Mutating a minibinder against a resolvase HTH domain-containing protein

The target is a resolvase helix-turn-helix (HTH) domain-containing protein from Bacillales, possibly a single domain of it. Its binding site is mostly helical, mixing hydrophobic and aromatic side chains with lysines and arginines.

Target sequence: MARGPKLNDRKKEKIRQLLAEGYAKNAVAKKVGVSWATVDKVSKEDADGLETLREQKKEQWIKESWKTIYLYMQHVQSEKVIKRTGARDSAILIGTLHDKMLKAKELELKQQELELKRKEIEEPQTSRVIIVDDVPEVETDE

Starting binder, with 65 residues and two helices: SSPAMEAAMLEILDDIEANLRIRLAELEEEAEEAGGDEDEEDKQTIVKIRAALRRIPDFQRVLRQ

A model of the two together, with the target as the first chain:
């Protein structure tokens, strides 16, 4: 059974979504058409829930950022872009991006390893499987 | 995700944004010289670059919080 949408509940949820996306309170107030004080009140009513939503949004946007980075890498390796940019400058750009992408993945894996070591000290009976995303999702038809 | 990985991703996104702005400026100059008769593939590339440039700040904002 639907409890039915309420205007205040829908506005509260939009406020929470925008706050979780990193907008400042004054920007959220402007976007939703409410006072700064209203945004501040909503942010405090369920601070733990808002923090959970922030983490969910961050994980979603990290995945989208990786997808965008890989699509861009595929684009700059295309024959047309190499011809327009020149082979030397293209090789420097591609090599620099590859190095930075590998560095970012190495840092992510190192952090996961450190977290598992902390959990082993605190909970030696419960091992955690490290999930490593080694295969990016690439959509070439975009 | 780790703060160090997030900082690395922000740096990558800054590099991509800078390159896209240069490419867009080149394509827009070529379109202006062609007087609107530019290649259809280049028109689509401009649209895609503009869309990407609009989204990159959203990624950066969420990563920075």
């Amino acid at each position: 059974m639907a409890r039915g949408p309420k205007l205040n509940d829908r506005k509260k949820e939009k406020i929470r979504q925008l706050l979780a996306e990193g907008y400042a309170k004054n920007a959220v107030a402007k976007k939703v058409g409410v006072s700064w004080a209203t945004v501040d009140k909503v942010s405090k009513e369920d601070a733990d829930g808002l923090e959970t939503l922030r983490e969910q949004k961050k994980e979603q946007w990290i995945k989208e950022s990786w997808k965008t980075i890989y699509l861009y890498m595929q684009h700059v390796q295309s024959e047309k872009v190499i011809k327009r940019t020149g082979a030397r400058d293209s090789a420097i750009l591609i090599g620099t991006l590859h190095d930075k992408m590998l560095k970012a993945k190495e840092l992510e894996l190192k952090q996961q390893e450190l977290e598992l070591k902390r959990k082993e000290i605190e909970e030696p009976q419960t091992s955690r499987v490290i999930i490593v995303d080694d295969v990016p999702e690439v959509e070439t038809d975009e | 995700s780790s703060p160090a990985m997030e900082a690395a991703m922000l740096e990558i996104l800054d590099d991509i944004e800078a390159n896209l702005r240069i490419r867009l400026a080149e394509l827009e100059e070529e379109a202006e010289e062609a007087g609107g008769d530019e290649d259809e593939e280049d028109k689509q590339t401009i649209v895609k670059i503009r869309a990407a440039l609009r989204r990159i700040p959203d990624f950066q904002r969420v990563l920075r919080q």

All structures and binding effects here are computed rather than measured, and may be mistaken. Each variant mutates the baseline, meaning the best binder so far.

Is the variant with Asp15 to Ser, Phe59 to Thr and Gln65 to Gly worth synthesizing for tighter binding?

Prediction: No, it probably binds worse. The mutations remove a salt bridge to target Lys100, a ring lying against target Trp61, and a side chain that hydrogen bonds to target Arg54. No reliable pose emerges, and any of these losses could matter.

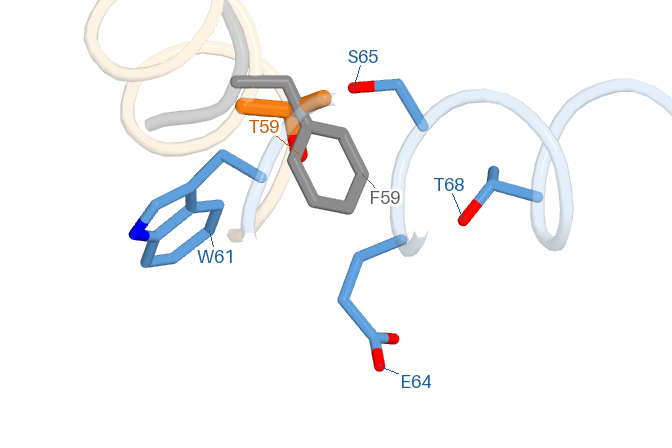
Phe59 to Thr, overlaid on the baseline pose, with the old side chain gray, the new orange, and target Trp61, Glu64, Ser65 and Thr68 blue. In every panel, a dashed line is a polar contact in that particular model; the text follows the consensus of the predictions, so the two can differ.

Tighter or looser binding after Ser2 to Lys, Ile12 to Met and Ile16 to Leu?

Prediction: Looser. In the baseline, Ser2 touches target Gln111, and the isoleucines together cover target Ile69, Tyr72, Lys100 and Met101. Their replacements remain hydrophobic, so shape may matter, but the variant's placement is uncertain.

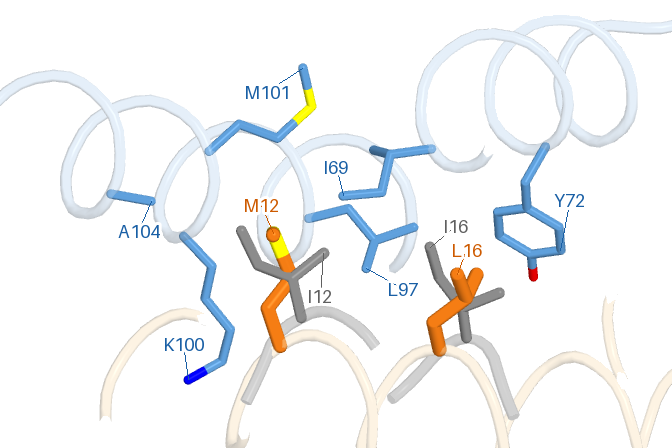
Ile12 to Met and Ile16 to Leu, with target Ile69, Tyr72, Lys100 and Met101.

How do Ser1 to His, Glu6 to Gln and Ile16 to Tyr affect the bound state?

Prediction: It is destabilised. Glutamine cannot keep Glu6's salt bridge to target Lys58, and tyrosine may crowd target Ile69 and Tyr72, though no dependable pose confirms this. Ser1 has little contact to lose.

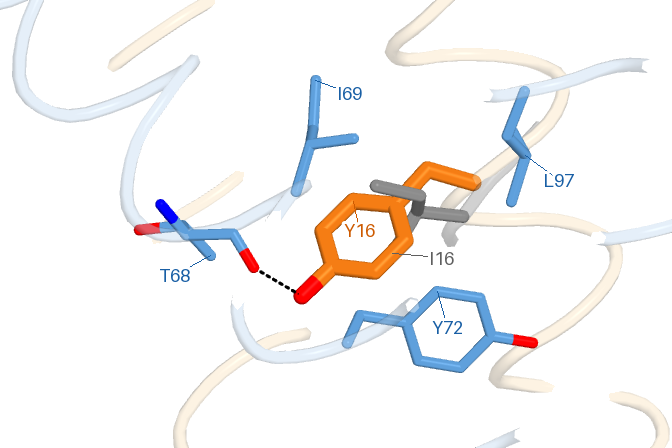
Ile16 to Tyr, with target Thr68, Ile69, Tyr72 and Leu97.

Does binding rise after Ser1 to Glu and Met5 to Asn?

Prediction: No, it falls. Ser1 only grazes the target, while Met5 rests on target Ile62. The new contacts are unresolved, but a short, polar asparagine plausibly suits that hydrophobic surface poorly.

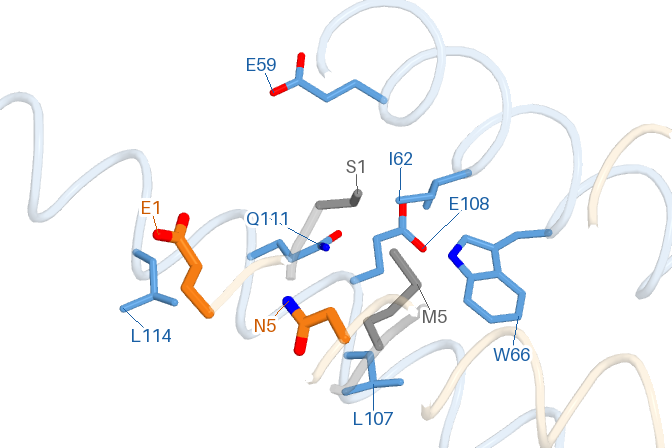
Met5 to Asn and Ser1 to Glu, with target Ile62, Leu107 and Gln111.

What do Asn19 to Lys, Asp39 to Asn and Glu41 to Asp do to affinity?

Prediction: They lower it. Baseline Asn19 hydrogen bonds to target Tyr72, and both acids pair with target Lys80. Neutralising one acid and shortening the other may weaken that pairing, although the variant cannot be placed reliably.

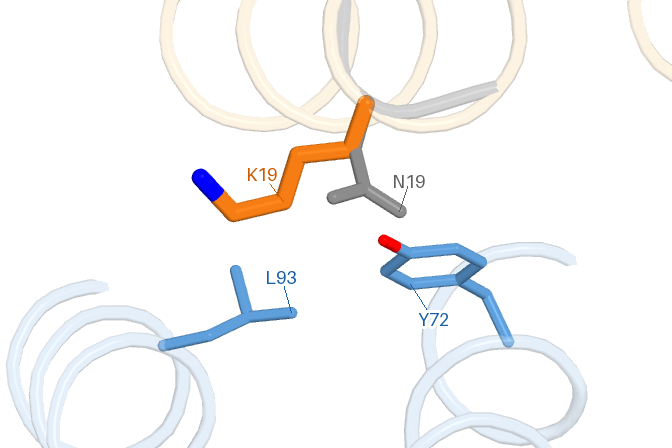
Asn19 to Lys, overlaid on the baseline pose, with target Tyr72 and Leu93.

How does the variant with Leu27 to Asp, Asp42 to Lys and Gln65 to Met stack up against the baseline?

Prediction: Behind it, with no settled pose. Asp42 pairs with target Lys80 and Arg84, which would probably repel lysine. Methionine also lacks the amide with which Gln65 can hydrogen bond to target Ala20, Gly22 and Arg54. Leu27 only brushes target Arg84.

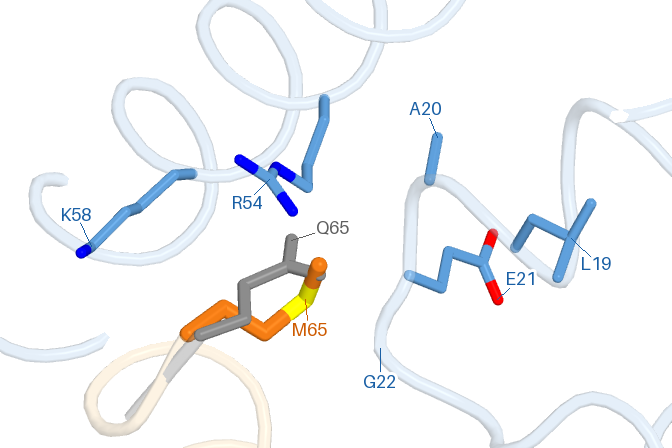
Gln65 to Met, with target Ala20, Gly22, Arg54 and Lys58.

For tighter binding, is it worth making Ile16 to Arg, Glu30 to Asp and Phe59 to Glu?

Prediction: No, this variant probably binds far worse. Charges replace hydrophobic contacts with target Ile69, Tyr72 and Trp61, and the acid reaching target Arg84 shortens. Burying arginine could be costly, but no trustworthy pose identifies the cause.

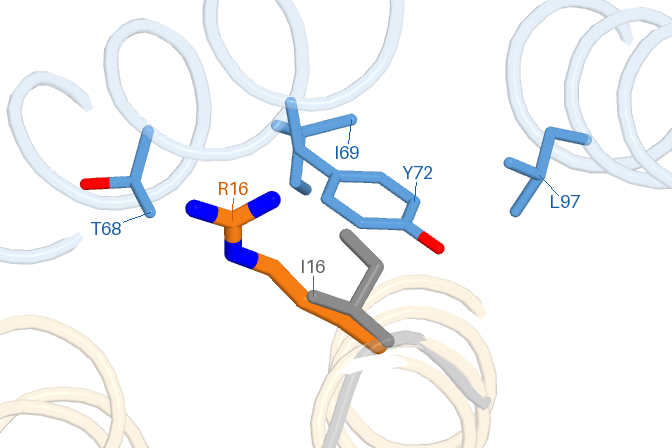
Ile16 to Arg, overlaid on the baseline pose, with target Ile69 and Tyr72.

Is binding tighter or looser with Ile16 to Val, Phe59 to Tyr and Gln65 to Asp?

Prediction: Much tighter. The smaller Val16 still meets target Tyr72. Tyr59 stays against target Trp61 and adds a hydrogen bond to target Glu64, while Asp65 trades hydrogen bonds for a salt bridge to target Arg54. Elsewhere, binder Met5 and Leu13 gain packing, and binder Glu41 and Asp42 lose salt bridges. The new polar pairings may help, but credit cannot be divided. This variant becomes the baseline.

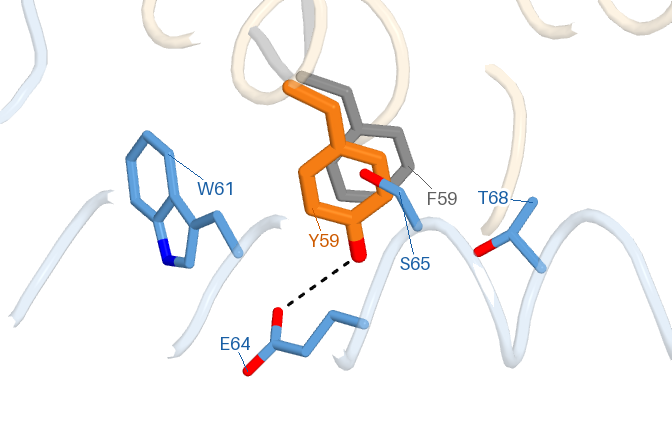
Phe59 to Tyr, with target Trp61, Glu64, Ser65 and Thr68.

What is the impact of Ala4 to Gln, Ala8 to Leu and Ala51 to Gly on the bound state?

Prediction: It is strongly destabilised. Gln4 still touches target Leu107, and Leu8 reaches beyond target Ala104 to Lys100 and Lys103. However, binder Glu11 loses packing against target Lys100, and binder Arg55 and Tyr59 lose polar links to target Glu64. Added bulk may shift the binder, while glycine, away from the interface, may weaken its second helix.

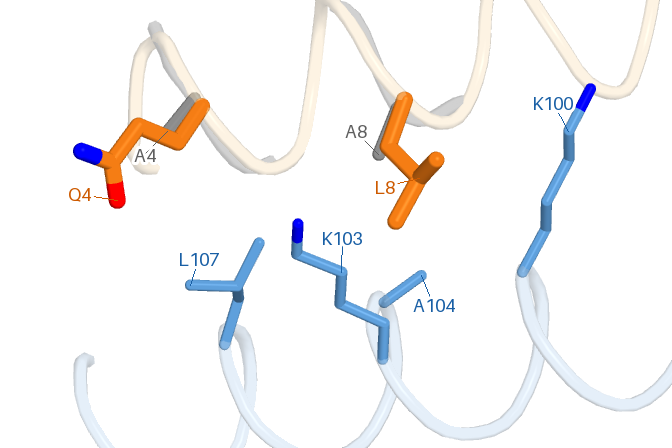
Ala8 to Leu and Ala4 to Gln, with target Lys100, Lys103, Ala104 and Leu107.

Does binding increase with Glu11 to Leu, Leu27 to Met and Tyr59 to Asn?

Prediction: No, it falls sharply. Leu11 gives up a salt bridge to target Lys100, and Met27 makes no lasting contact. Asn59 keeps target Trp61 but loses target Glu64 and Ser65. The lost polar links plausibly contribute.

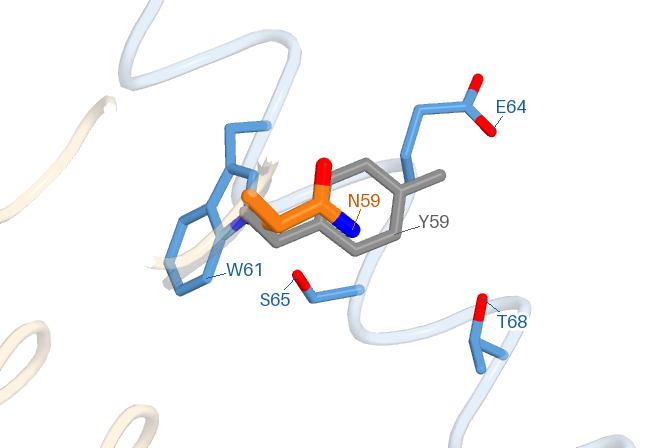
Tyr59 to Asn, with target Trp61, Glu64, Ser65 and Thr68.

What happens to affinity after Arg23 to Thr, Asp42 to Ile and Leu63 to Ile?

Prediction: It drops steeply, and the pose is uncertain. Threonine removes a like charge near target Arg84. Any relief may be outweighed by losing Asp42's salt bridge to target Lys80 or reshaping Leu63's contact with target Ile62.

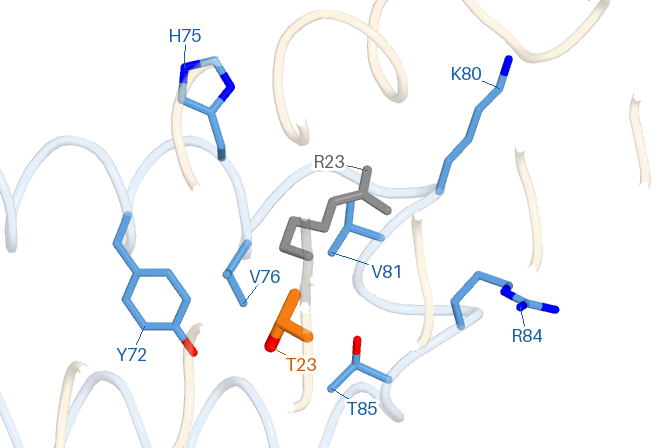
Arg23 to Thr, with target His75, Lys80 and Arg84.

Where does the variant with Ser1 to Met, Met5 to Ile and Val16 to Met stand against the baseline?

Prediction: Far behind it. Ser1 is peripheral, but Met5 lies among target Ile62, Leu107 and Glu108, and Val16 meets target Tyr72. Isoleucine's branching near the backbone or methionine's length may fit badly; no clear pose settles which.

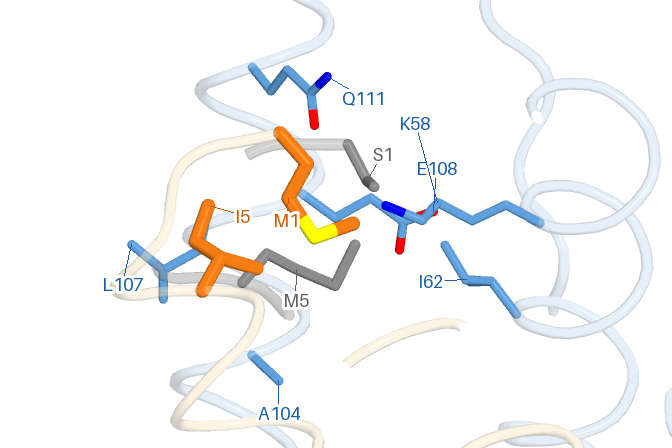
Met5 to Ile and Ser1 to Met, overlaid on the baseline pose, with target Ile62, Leu107 and Glu108.

Is Asn19 to His with Arg23 to Ser and Tyr59 to Gln worth synthesizing for tighter binding?

Prediction: Probably not; binding looks about unchanged. His19 keeps the hydrogen bond to target Tyr72 and adds contact with target Leu93. Ser23 hydrogen bonds to target His75, and Gln59 to target Thr68 and the Glu64 backbone. Salt bridges lost by binder Asp39 and Arg55 may offset these gains. The baseline stays.

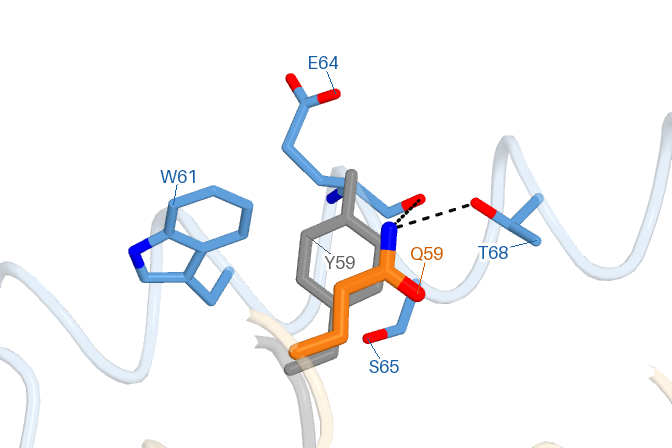
Tyr59 to Gln, with target Trp61, Glu64, Ser65 and Thr68.

Tighter or looser after Glu30 to Arg, Arg61 to Gln and Leu63 to Ile?

Prediction: Much looser, with no dependable pose. Reversing Glu30's charge probably turns attraction to target Arg84 into repulsion. Glutamine may miss Arg61's hydrogen bonds to target Glu21 and Tyr23, and isoleucine may alter packing against target Ile62.

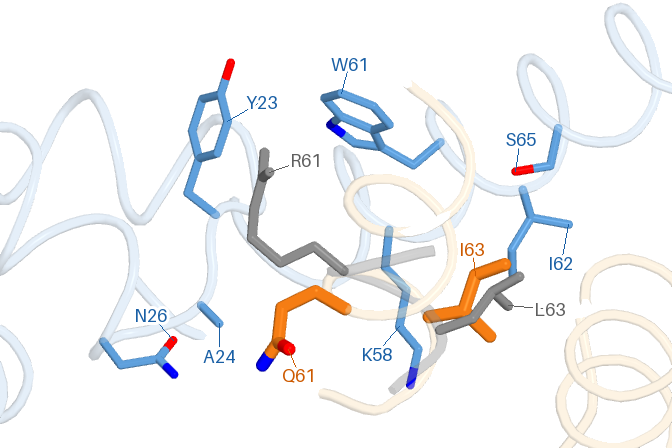
Arg61 to Gln and Leu63 to Ile, with target Tyr23, Lys58 and Ile62.

How does the bound state respond to Leu20 to Phe, Arg23 to Asp and Tyr59 to Glu?

Prediction: It is stabilised. Phe20 extends the packing from target Tyr72 to His75. Asp23 hydrogen bonds to that histidine and removes a positive charge near target Arg84, which likely suits this basic patch. Glu59 hydrogen bonds to target Thr68 instead of Glu64. It also appears in a variant predicted to be far worse, so its companions seem to matter. All three mutations enter the baseline.

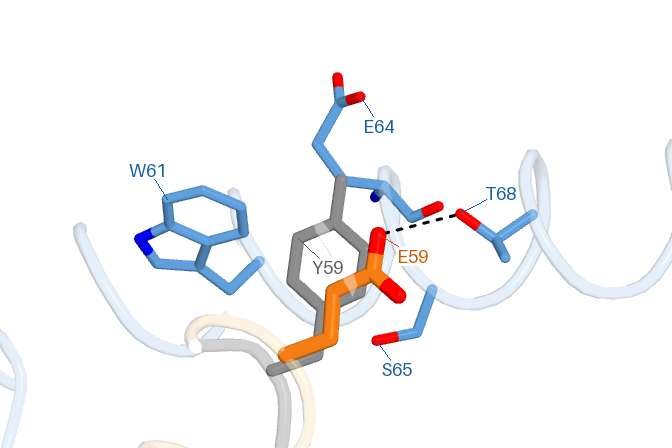
Tyr59 to Glu, with target Trp61, Glu64, Ser65 and Thr68.

Does binding rise after Met5 to Leu and Glu59 to Ser?

Prediction: Yes, it rises. Leu5 keeps target Ile62, Leu107 and Glu108 and adds Ala104, suggesting a snugger hydrophobic fit. Ser59 exchanges its predecessor's contacts for a hydrogen bond to target Ser65, perhaps also easing repulsion from target Glu64. Binder Met9 shifts from target Ile62 to Ile69. Both mutations are kept.

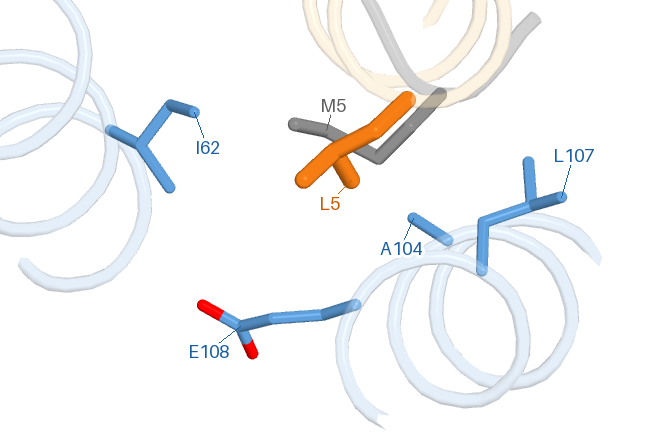
Met5 to Leu, with target Ile62, Ala104, Leu107 and Glu108.

The best design overall: SSPALEAAMLEILDDVEANFRIDLAELEEEAEEAGGDEDEEDKQTIVKIRAALRRIPDSQRVLRD

It differs from the start at Leu5, Val16, Phe20, Asp23, Ser59 and Asp65, and is predicted to bind far better, with a confidently modelled interface.

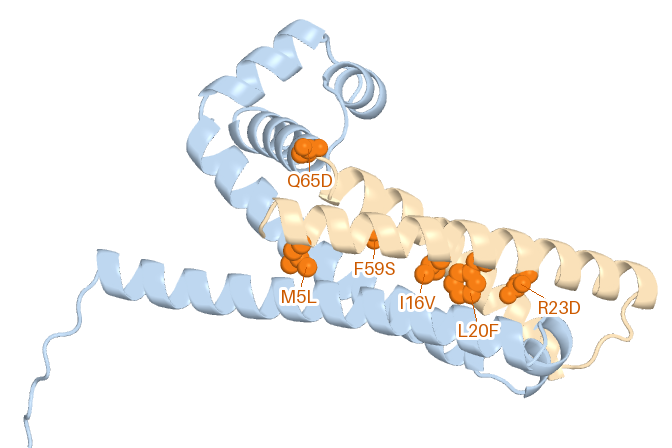
The final complex, with the target pale blue, the binder pale orange and the changed side chains as orange spheres.

The predictions favor a hydrophobic face on the binder's first helix: Leu5, Met9, Ile12, Leu13, a compact Val16 and an aromatic Phe20, with small alanines at 4 and 8. Around it, they favor acids: binder Glu6 for target Lys58, Glu11 and Asp15 for target Lys100, Asp23 for target His75, Glu26 and Glu30 for target Arg84, and Asp39 and Asp42 for target Lys80. Binder Asn19 and Arg61 supply hydrogen bonds to target tyrosines. Position 59 accepts several hydrogen-bonding side chains and needs no ring, while Asp65's salt bridge does not persist in the final model.

Because the mutations come in groups, the cautions are tentative: avoid long or bulky residues at binder positions 8 and 16, asparagine or isoleucine at 5, the loss of paired acids, and positive charges facing target Lys80 and Arg84.